Interviewer: What is the starting design, and how does it sit on its target, a bacterial four helix bundle protein?

The target sequence is: MRNFRELKVWEKSHAFVLGVYRATRRFPDDERYGLTSQVRRSSASVPSNLAEGCGRRTDKDLAHFCDIAMGSACEAEYQLILAKDLEYIDIELHRKLEDQLLEIKRMLSSFTSAVRARSDQ

The binder, a 123-residue nanobody, starts as: ELQLVESGGGLVQAGGSLTVSCAASGFTDIPTLMGWSRQAPGKERELVAAITLLGRTDYADTVKGRFTISRDNAKNTLYLQMNSLKPEDTAMYYCAADWLLINYEELGKADYWGQGTQVTVSG

A model of the two together, with the target as the first chain:
């Protein structure tokens, strides 16, 4: 069991979620239950799944939740592309969010690999 | 208007101490990364210290053990306590803030920068 607040990948993903909430405040009202809700949910699932995995007893369980977090990150990546192509966010904001998300994905991959290496013992 | 305003600079003797501060005004959200850079005459701007929303800190090797960064989230104000000052610390000190970044190495990419406060250390 780990303290998720000590993980850099969790802190990075939490900051990213705050950025997504900030960016989506100006989406059209008719997206409130559409893309706005969807990208907020997928982005928040990243740190949420990391936190849940850290509360589990085994490294195999932690690695499983890291995989779920990676899937949520990929879903958010697509939804940000869609937001840009619909012109809900400009290209500069999309680039900033995407850069942070790609870093999160690299950190997740590295963390998951380290966790799996321990669990194979 | 979103602004970072530094204060507290001045003239100080070598071996002395000084605290500079940076107030973030016009912001409704607390920054995820804040920090300090400095630029001495004729030199490139360099990173000094950074602090995250959760309180994690990093420092340049040249200031470790002498400088302490802190922030007051309620006042949205950043501080740099500088002890054991040397003439080499003479520079314009710039505050930076960002709402997405969390890494010290990324501080140079921050969206918001102040105008700076001059610190002069006389030998």
């Amino acid at each position: 069991m780990r303290n998720f607040r000590e993980l850099k990948v969790w802190e990075k993903s939490h900051a990213f979620v705050l950025g997504v909430y900030r960016a989506t405040r100006r989406f059209p009202d008719d997206e409130r239950y559409g893309l706005t809700s969807q990208v907020r949910r997928s982005s928040a699932s990243v740190p949420s799944n990391l936190a849940e995995g850290c509360g589990r007893r085994t490294d195999k369980d932690l690695a499983h939740f890291c995989d779920i977090a990676m899937g949520s990150a990929c879903e958010a990546e697509y939804q940000l592309i869609l937001a840009k192509d619909l012109e809900y966010i400009d290209i500069e904001l999309h680039r900033k969010l995407e850069d942070q998300l790609l870093e999160i994905k690299r950190m997740l991959s590295s963390f998951t690999s380290a966790v799996r290496a321990r669990s194979d013992q | 208007e979103l602004q970072l305003v530094e204060s507290g600079g001045g003239l100080v003797q070598a071996g002395g101490s000084l605290t500079v501060s940076c107030a973030a005004s016009g912001f409704t959200d607390i920054p995820t990364l804040m920090g300090w850079s400095r630029q001495a005459p004729g030199k490139e701007r360099e990173l000094v210290a950074a602090i995250t929303l959760l309180g994690r800190t990093d420092y340049a090797d040249t200031v470790k053990g002498r400088f302490t960064i802190s922030r007051d989230n309620a006042k949205n104000t950043l501080y740099l306590q500088m002890n054991s000052l040397k003439p080499e610390d003479t520079a314009m000190y710039y505050c930076a803030a960002d709402w997405l970044l969390i890494n010290y190495e990324e501080l140079g990419k921050a969206d918001y920068w102040g105008q700076g406060t001059q610190v002069t250390v006389s030998g």

Designer: Nothing here was assayed; every structure and effect on binding is a model's prediction. Numbering runs sequentially along each chain, without an antibody scheme.

The nanobody lays its three binding loops across a helical surface. In CDR1, Asp29 forms salt bridges with target Arg22 and Arg25. In CDR2, Thr52, Leu54 and Arg56 gather around target Glu11. In CDR3, Leu100 and Ile102 supply nonpolar contacts, while Glu106 and Asp111 pair with target Lys12 and Lys96, respectively.

Interviewer: Taking that as the working design, is the binder substitution E106Y likely to harm binding?

Designer: Yes, it is predicted to be very harmful. Glu106 has a salt bridge with target Lys12, and with tyrosine the binder cannot be placed reliably. A bulky, neutral ring probably cannot replace that charge pairing.

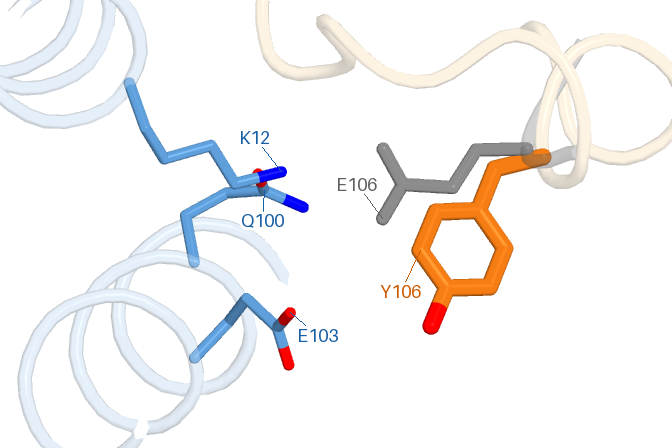
E106Y laid onto the earlier design's pose, with the old side chain gray, the new one orange, and target Lys12, Gln100 and Glu103 blue. Only one of the repeated predictions is pictured each time, with dashes for its possible hydrogen bonds; some don't hold up in repeat predictions, and the text doesn't count them.

Interviewer: Does D111E cost us anything in binding?

Designer: No cost; predicted binding holds. The salt bridge from Asp111 to target Lys96 goes, and the longer glutamate finds no lasting partner. Keeping a negative charge nearby may be enough. With no gain, the working design retains aspartate.

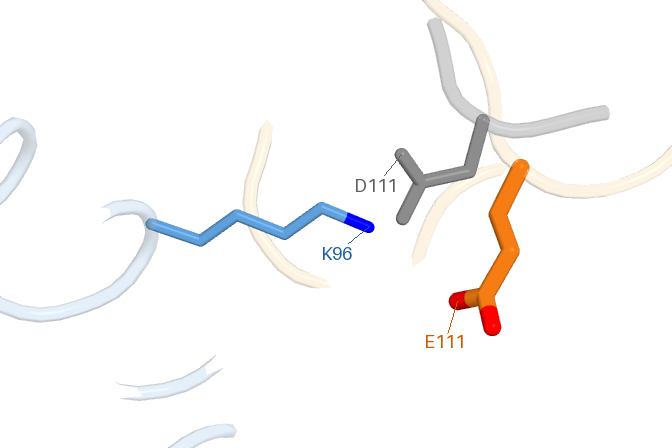
D111E beside target Lys96.

Interviewer: Does the nanobody bind better with L101F?

Designer: Yes, better in the prediction. Leu101 only grazes target Gln100, whereas phenylalanine rests against both Gln100 and Lys96. Those polar residues have hydrocarbon stems, which a broad ring can plausibly cover. L101F is carried forward.

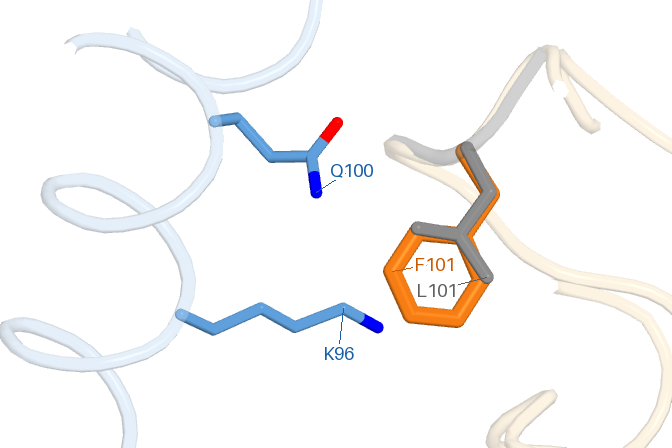
L101F with target Lys96 and Gln100.

Interviewer: Should we consider the W99F mutant a downgrade from that working design?

Designer: No, a predicted upgrade, and it is kept. Trp99 contacts target Gly19, Arg22, Leu93 and Leu97, while phenylalanine retains only Arg22. Binder Thr52 also stops packing against target Glu11, and binder Asn103 loses a hydrogen bond to target Glu103. These losses don't explain the gain, though the smaller ring may be easier to accommodate.

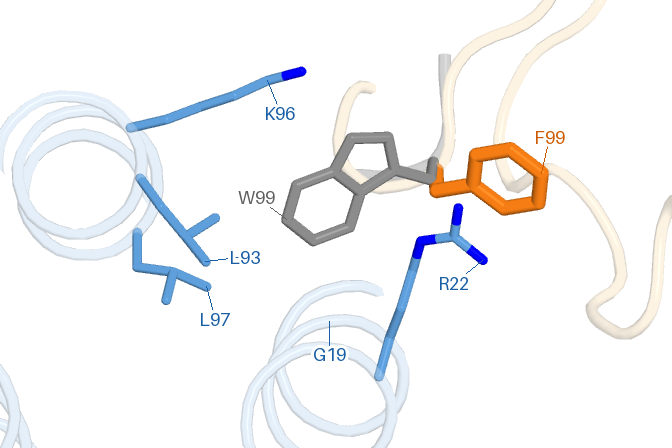
W99F among target Gly19, Arg22, Leu93, Lys96 and Leu97.

Interviewer: Is I102G likely to be harmful?

Designer: Yes, a large loss is expected. Ile102 lies against target Lys8, Glu11 and Lys12, and the glycine mutant has no dependable bound arrangement. Removing the side chain gives up that packing and may also loosen the loop.

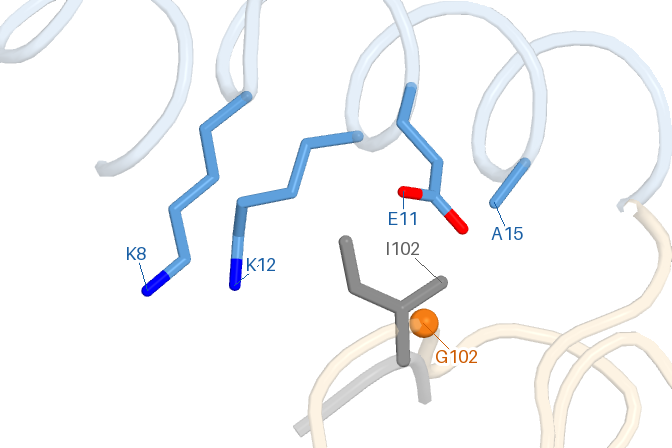
I102G with target Lys8, Glu11, Lys12 and Ala15.

Interviewer: Does R56S cost us any binding?

Designer: Yes, much of the computed binding is lost. Arg56 forms a salt bridge with target Glu11, although it also sits near the positive target Lys8. With serine, the binder's position becomes uncertain, suggesting that the bridge is worth more than relief from that repulsion.

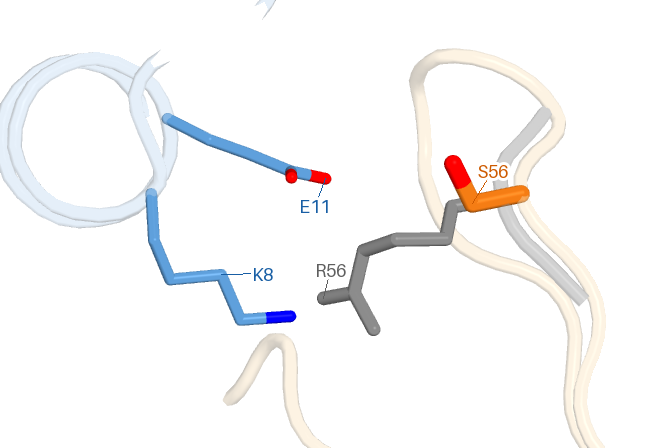
R56S near target Lys8 and Glu11.

Interviewer: Is binding better with L54F?

Designer: Yes, it is modelled as better. Leucine touches target Trp10 and Glu11; phenylalanine keeps both and reaches His14, so an aromatic ring seems to suit this ring-bearing patch. Nearby, binder Arg56 now packs against Glu11 and is no longer close to target Lys8, while binder Thr52 loses its hydrogen bond to Glu11. L54F joins the working design.

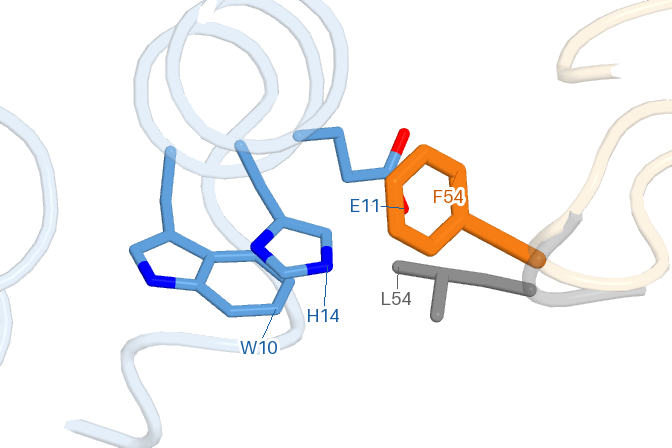
L54F with target Trp10, Glu11 and His14.

Interviewer: Would the Y112D mutant count as a downgrade?

Designer: Yes, a steep predicted downgrade. Tyr112 merely brushes target Arg22, yet aspartate leaves no trustworthy picture of the complex, even though its charge complements arginine. So slight a contact doesn't explain the loss. The tyrosine may help support CDR3.

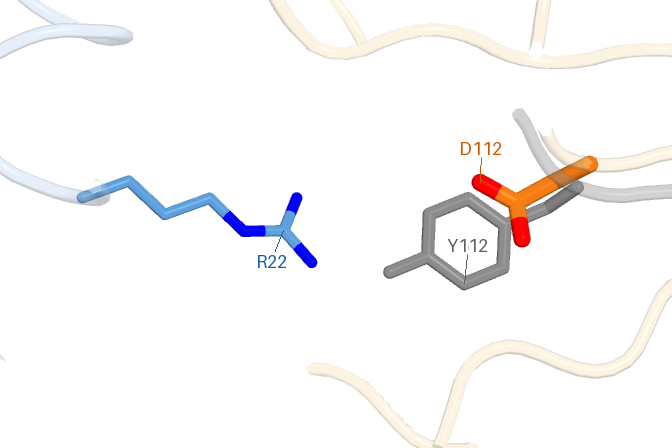
Y112D beside target Arg22.

Interviewer: Is T52N likely to hurt binding?

Designer: No, it is predicted to help, and it is carried forward. At this stage neither threonine nor asparagine holds a consistent contact with the target. Binder Arg56 loses its packing against target Glu11 and is again near target Lys8, neither of which accounts for an improvement. An effect on the shape of CDR2 is possible.

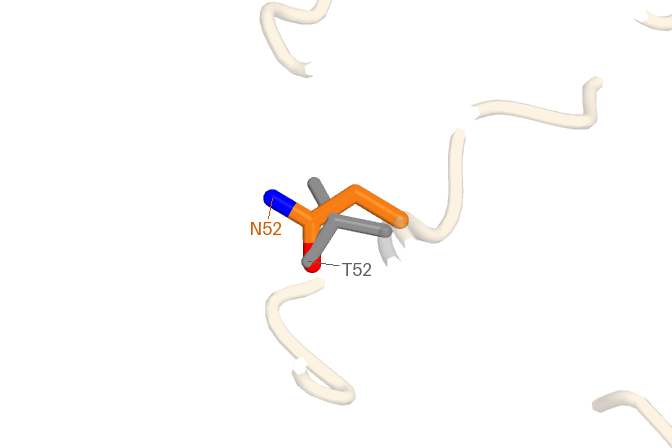
T52N, with no target residue close enough to be drawn.

Interviewer: Does going back to leucine with F54L cost anything?

Designer: Yes, predicted binding falls sharply. Phe54 covers target Trp10, Glu11 and His14, and without its ring no convincing placement emerges. Leucine did sit at the interface in earlier designs with Thr52, so the ring may matter more once Asn52 is present.

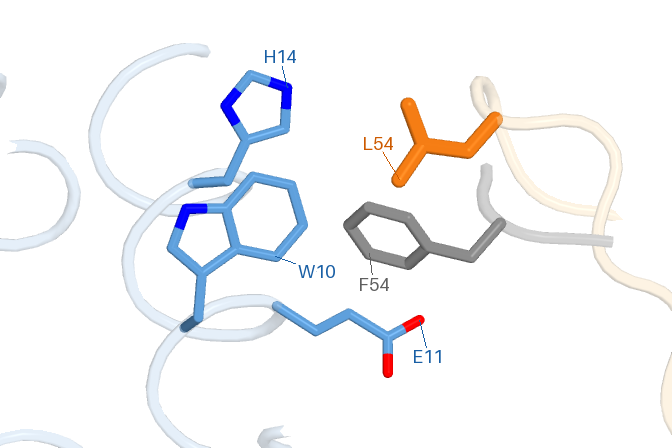
F54L with target Trp10, Glu11 and His14.

Interviewer: Does the nanobody bind better with F99K?

Designer: No, far worse by the prediction. Phe99 leans on target Arg22, and the lysine mutant cannot be positioned with confidence. Tryptophan and phenylalanine both offer arginine a flat ring, whereas lysine probably brings a repelling charge.

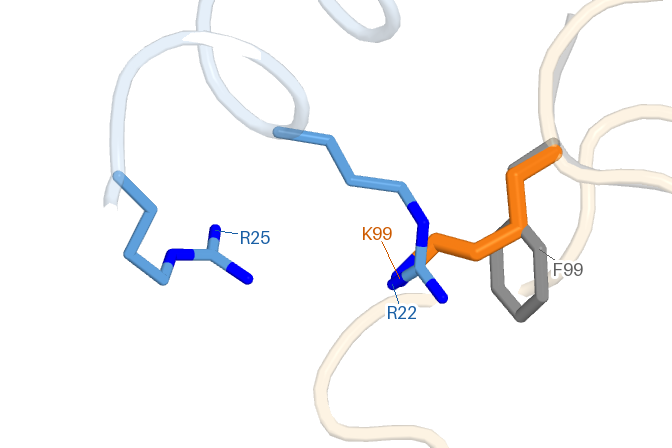
F99K laid onto the earlier design's pose, with target Arg22 and Arg25.

Interviewer: Should the Y112K mutant be considered a downgrade?

Designer: Yes, a large one in the modelling. Tyrosine's light touch on target Arg22 goes, and lysine makes no stable contact, although binder Asp29 gains packing against that arginine. Since both charges fare badly at position 112, losing the ring is a plausible common cause.

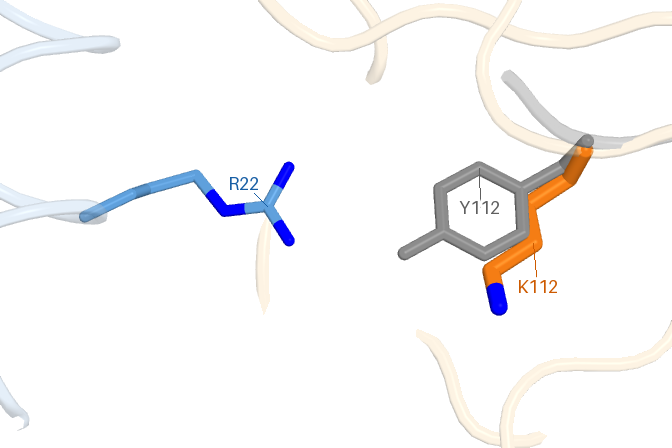
Y112K beside target Arg22.

Interviewer: Is D111Q likely to be harmful?

Designer: Yes, it is expected to be severely harmful. Glutamine cannot form the salt bridge that Asp111 makes with target Lys96, and the binding arrangement becomes doubtful. Glutamate, nearly the same size, was tolerated in an earlier design, which points to negative charge as the important feature.

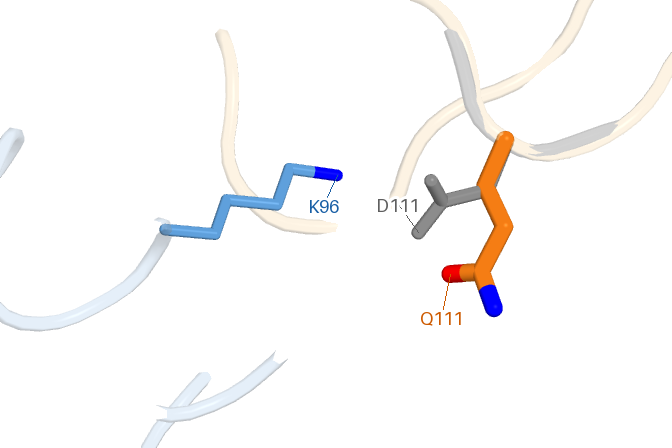
D111Q laid onto the earlier design's pose, with target Lys96.

Interviewer: Does D29W cost us anything?

Designer: Yes, a great deal of predicted binding. Tryptophan lies against target Arg22 and Arg25, where aspartate forms salt bridges with both. Binder Thr28 gains a hydrogen bond to Arg25, while binder Glu106 loses one to target Gln100 that appeared with L101F. Packing seems a poor exchange for charge pairing here.

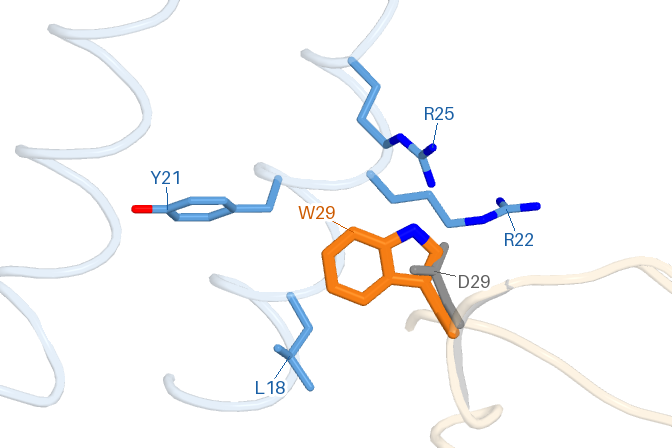
D29W with target Leu18, Tyr21, Arg22 and Arg25.

Interviewer: Is binding better with L53F?

Designer: No, it is computed to be worse. Leu53 skims target His14 and Leu18. Phenylalanine presses more fully against Leu18, but the hydrogen bond from binder Glu106 to target Gln100 disappears. The extra bulk may shift the binder enough to disturb another loop.

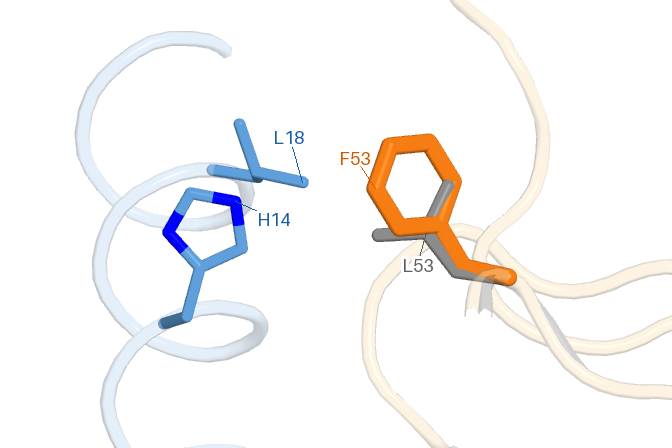
L53F near target His14 and Leu18.

Interviewer: Which design comes out best overall?

Designer: The one combining T52N, L54F, W99F and L101F. It is predicted to bind far better than the start, and its interface is modelled with confidence.

Its sequence is: ELQLVESGGGLVQAGGSLTVSCAASGFTDIPTLMGWSRQAPGKERELVAAINLFGRTDYADTVKGRFTISRDNAKNTLYLQMNSLKPEDTAMYYCAADFLFINYEELGKADYWGQGTQVTVSG

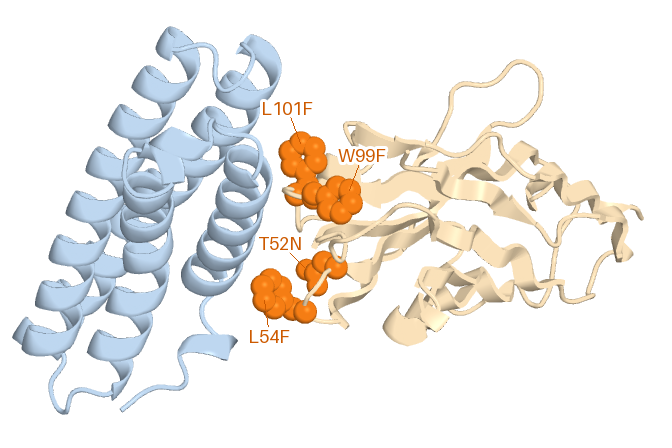
The whole final complex, with the target pale blue, the binder pale orange, and side chains that differ from the start as orange spheres.

Interviewer: So what does this target want from a binder?

Designer: The predictions favor nonpolar packing supported by complementary charges. On the binder, that means acidic residues at 29 for target Arg22 and Arg25, at 106 for target Lys12, and at 111 near target Lys96, plus arginine at 56 for target Glu11.

For packing, they favor phenylalanine at 54 against target Trp10 and His14, at 99 against target Arg22, and at 101 against target Lys96 and Gln100, with isoleucine at 102 along target Glu11 and Lys12. Binder Asp98 and Leu100 also contact the target in the final design, though no mutant tests them. Binder Asn52 and Tyr112 are preferred despite little or no direct contact.

The changes they disfavor are removing those charges, stripping the side chain from 102, returning 54 to leucine, placing lysine at 99 or either charge at 112, and adding rings indiscriminately. Leucine does better than phenylalanine at 53, and phenylalanine better than tryptophan at 99, so more contact need not mean better predicted binding.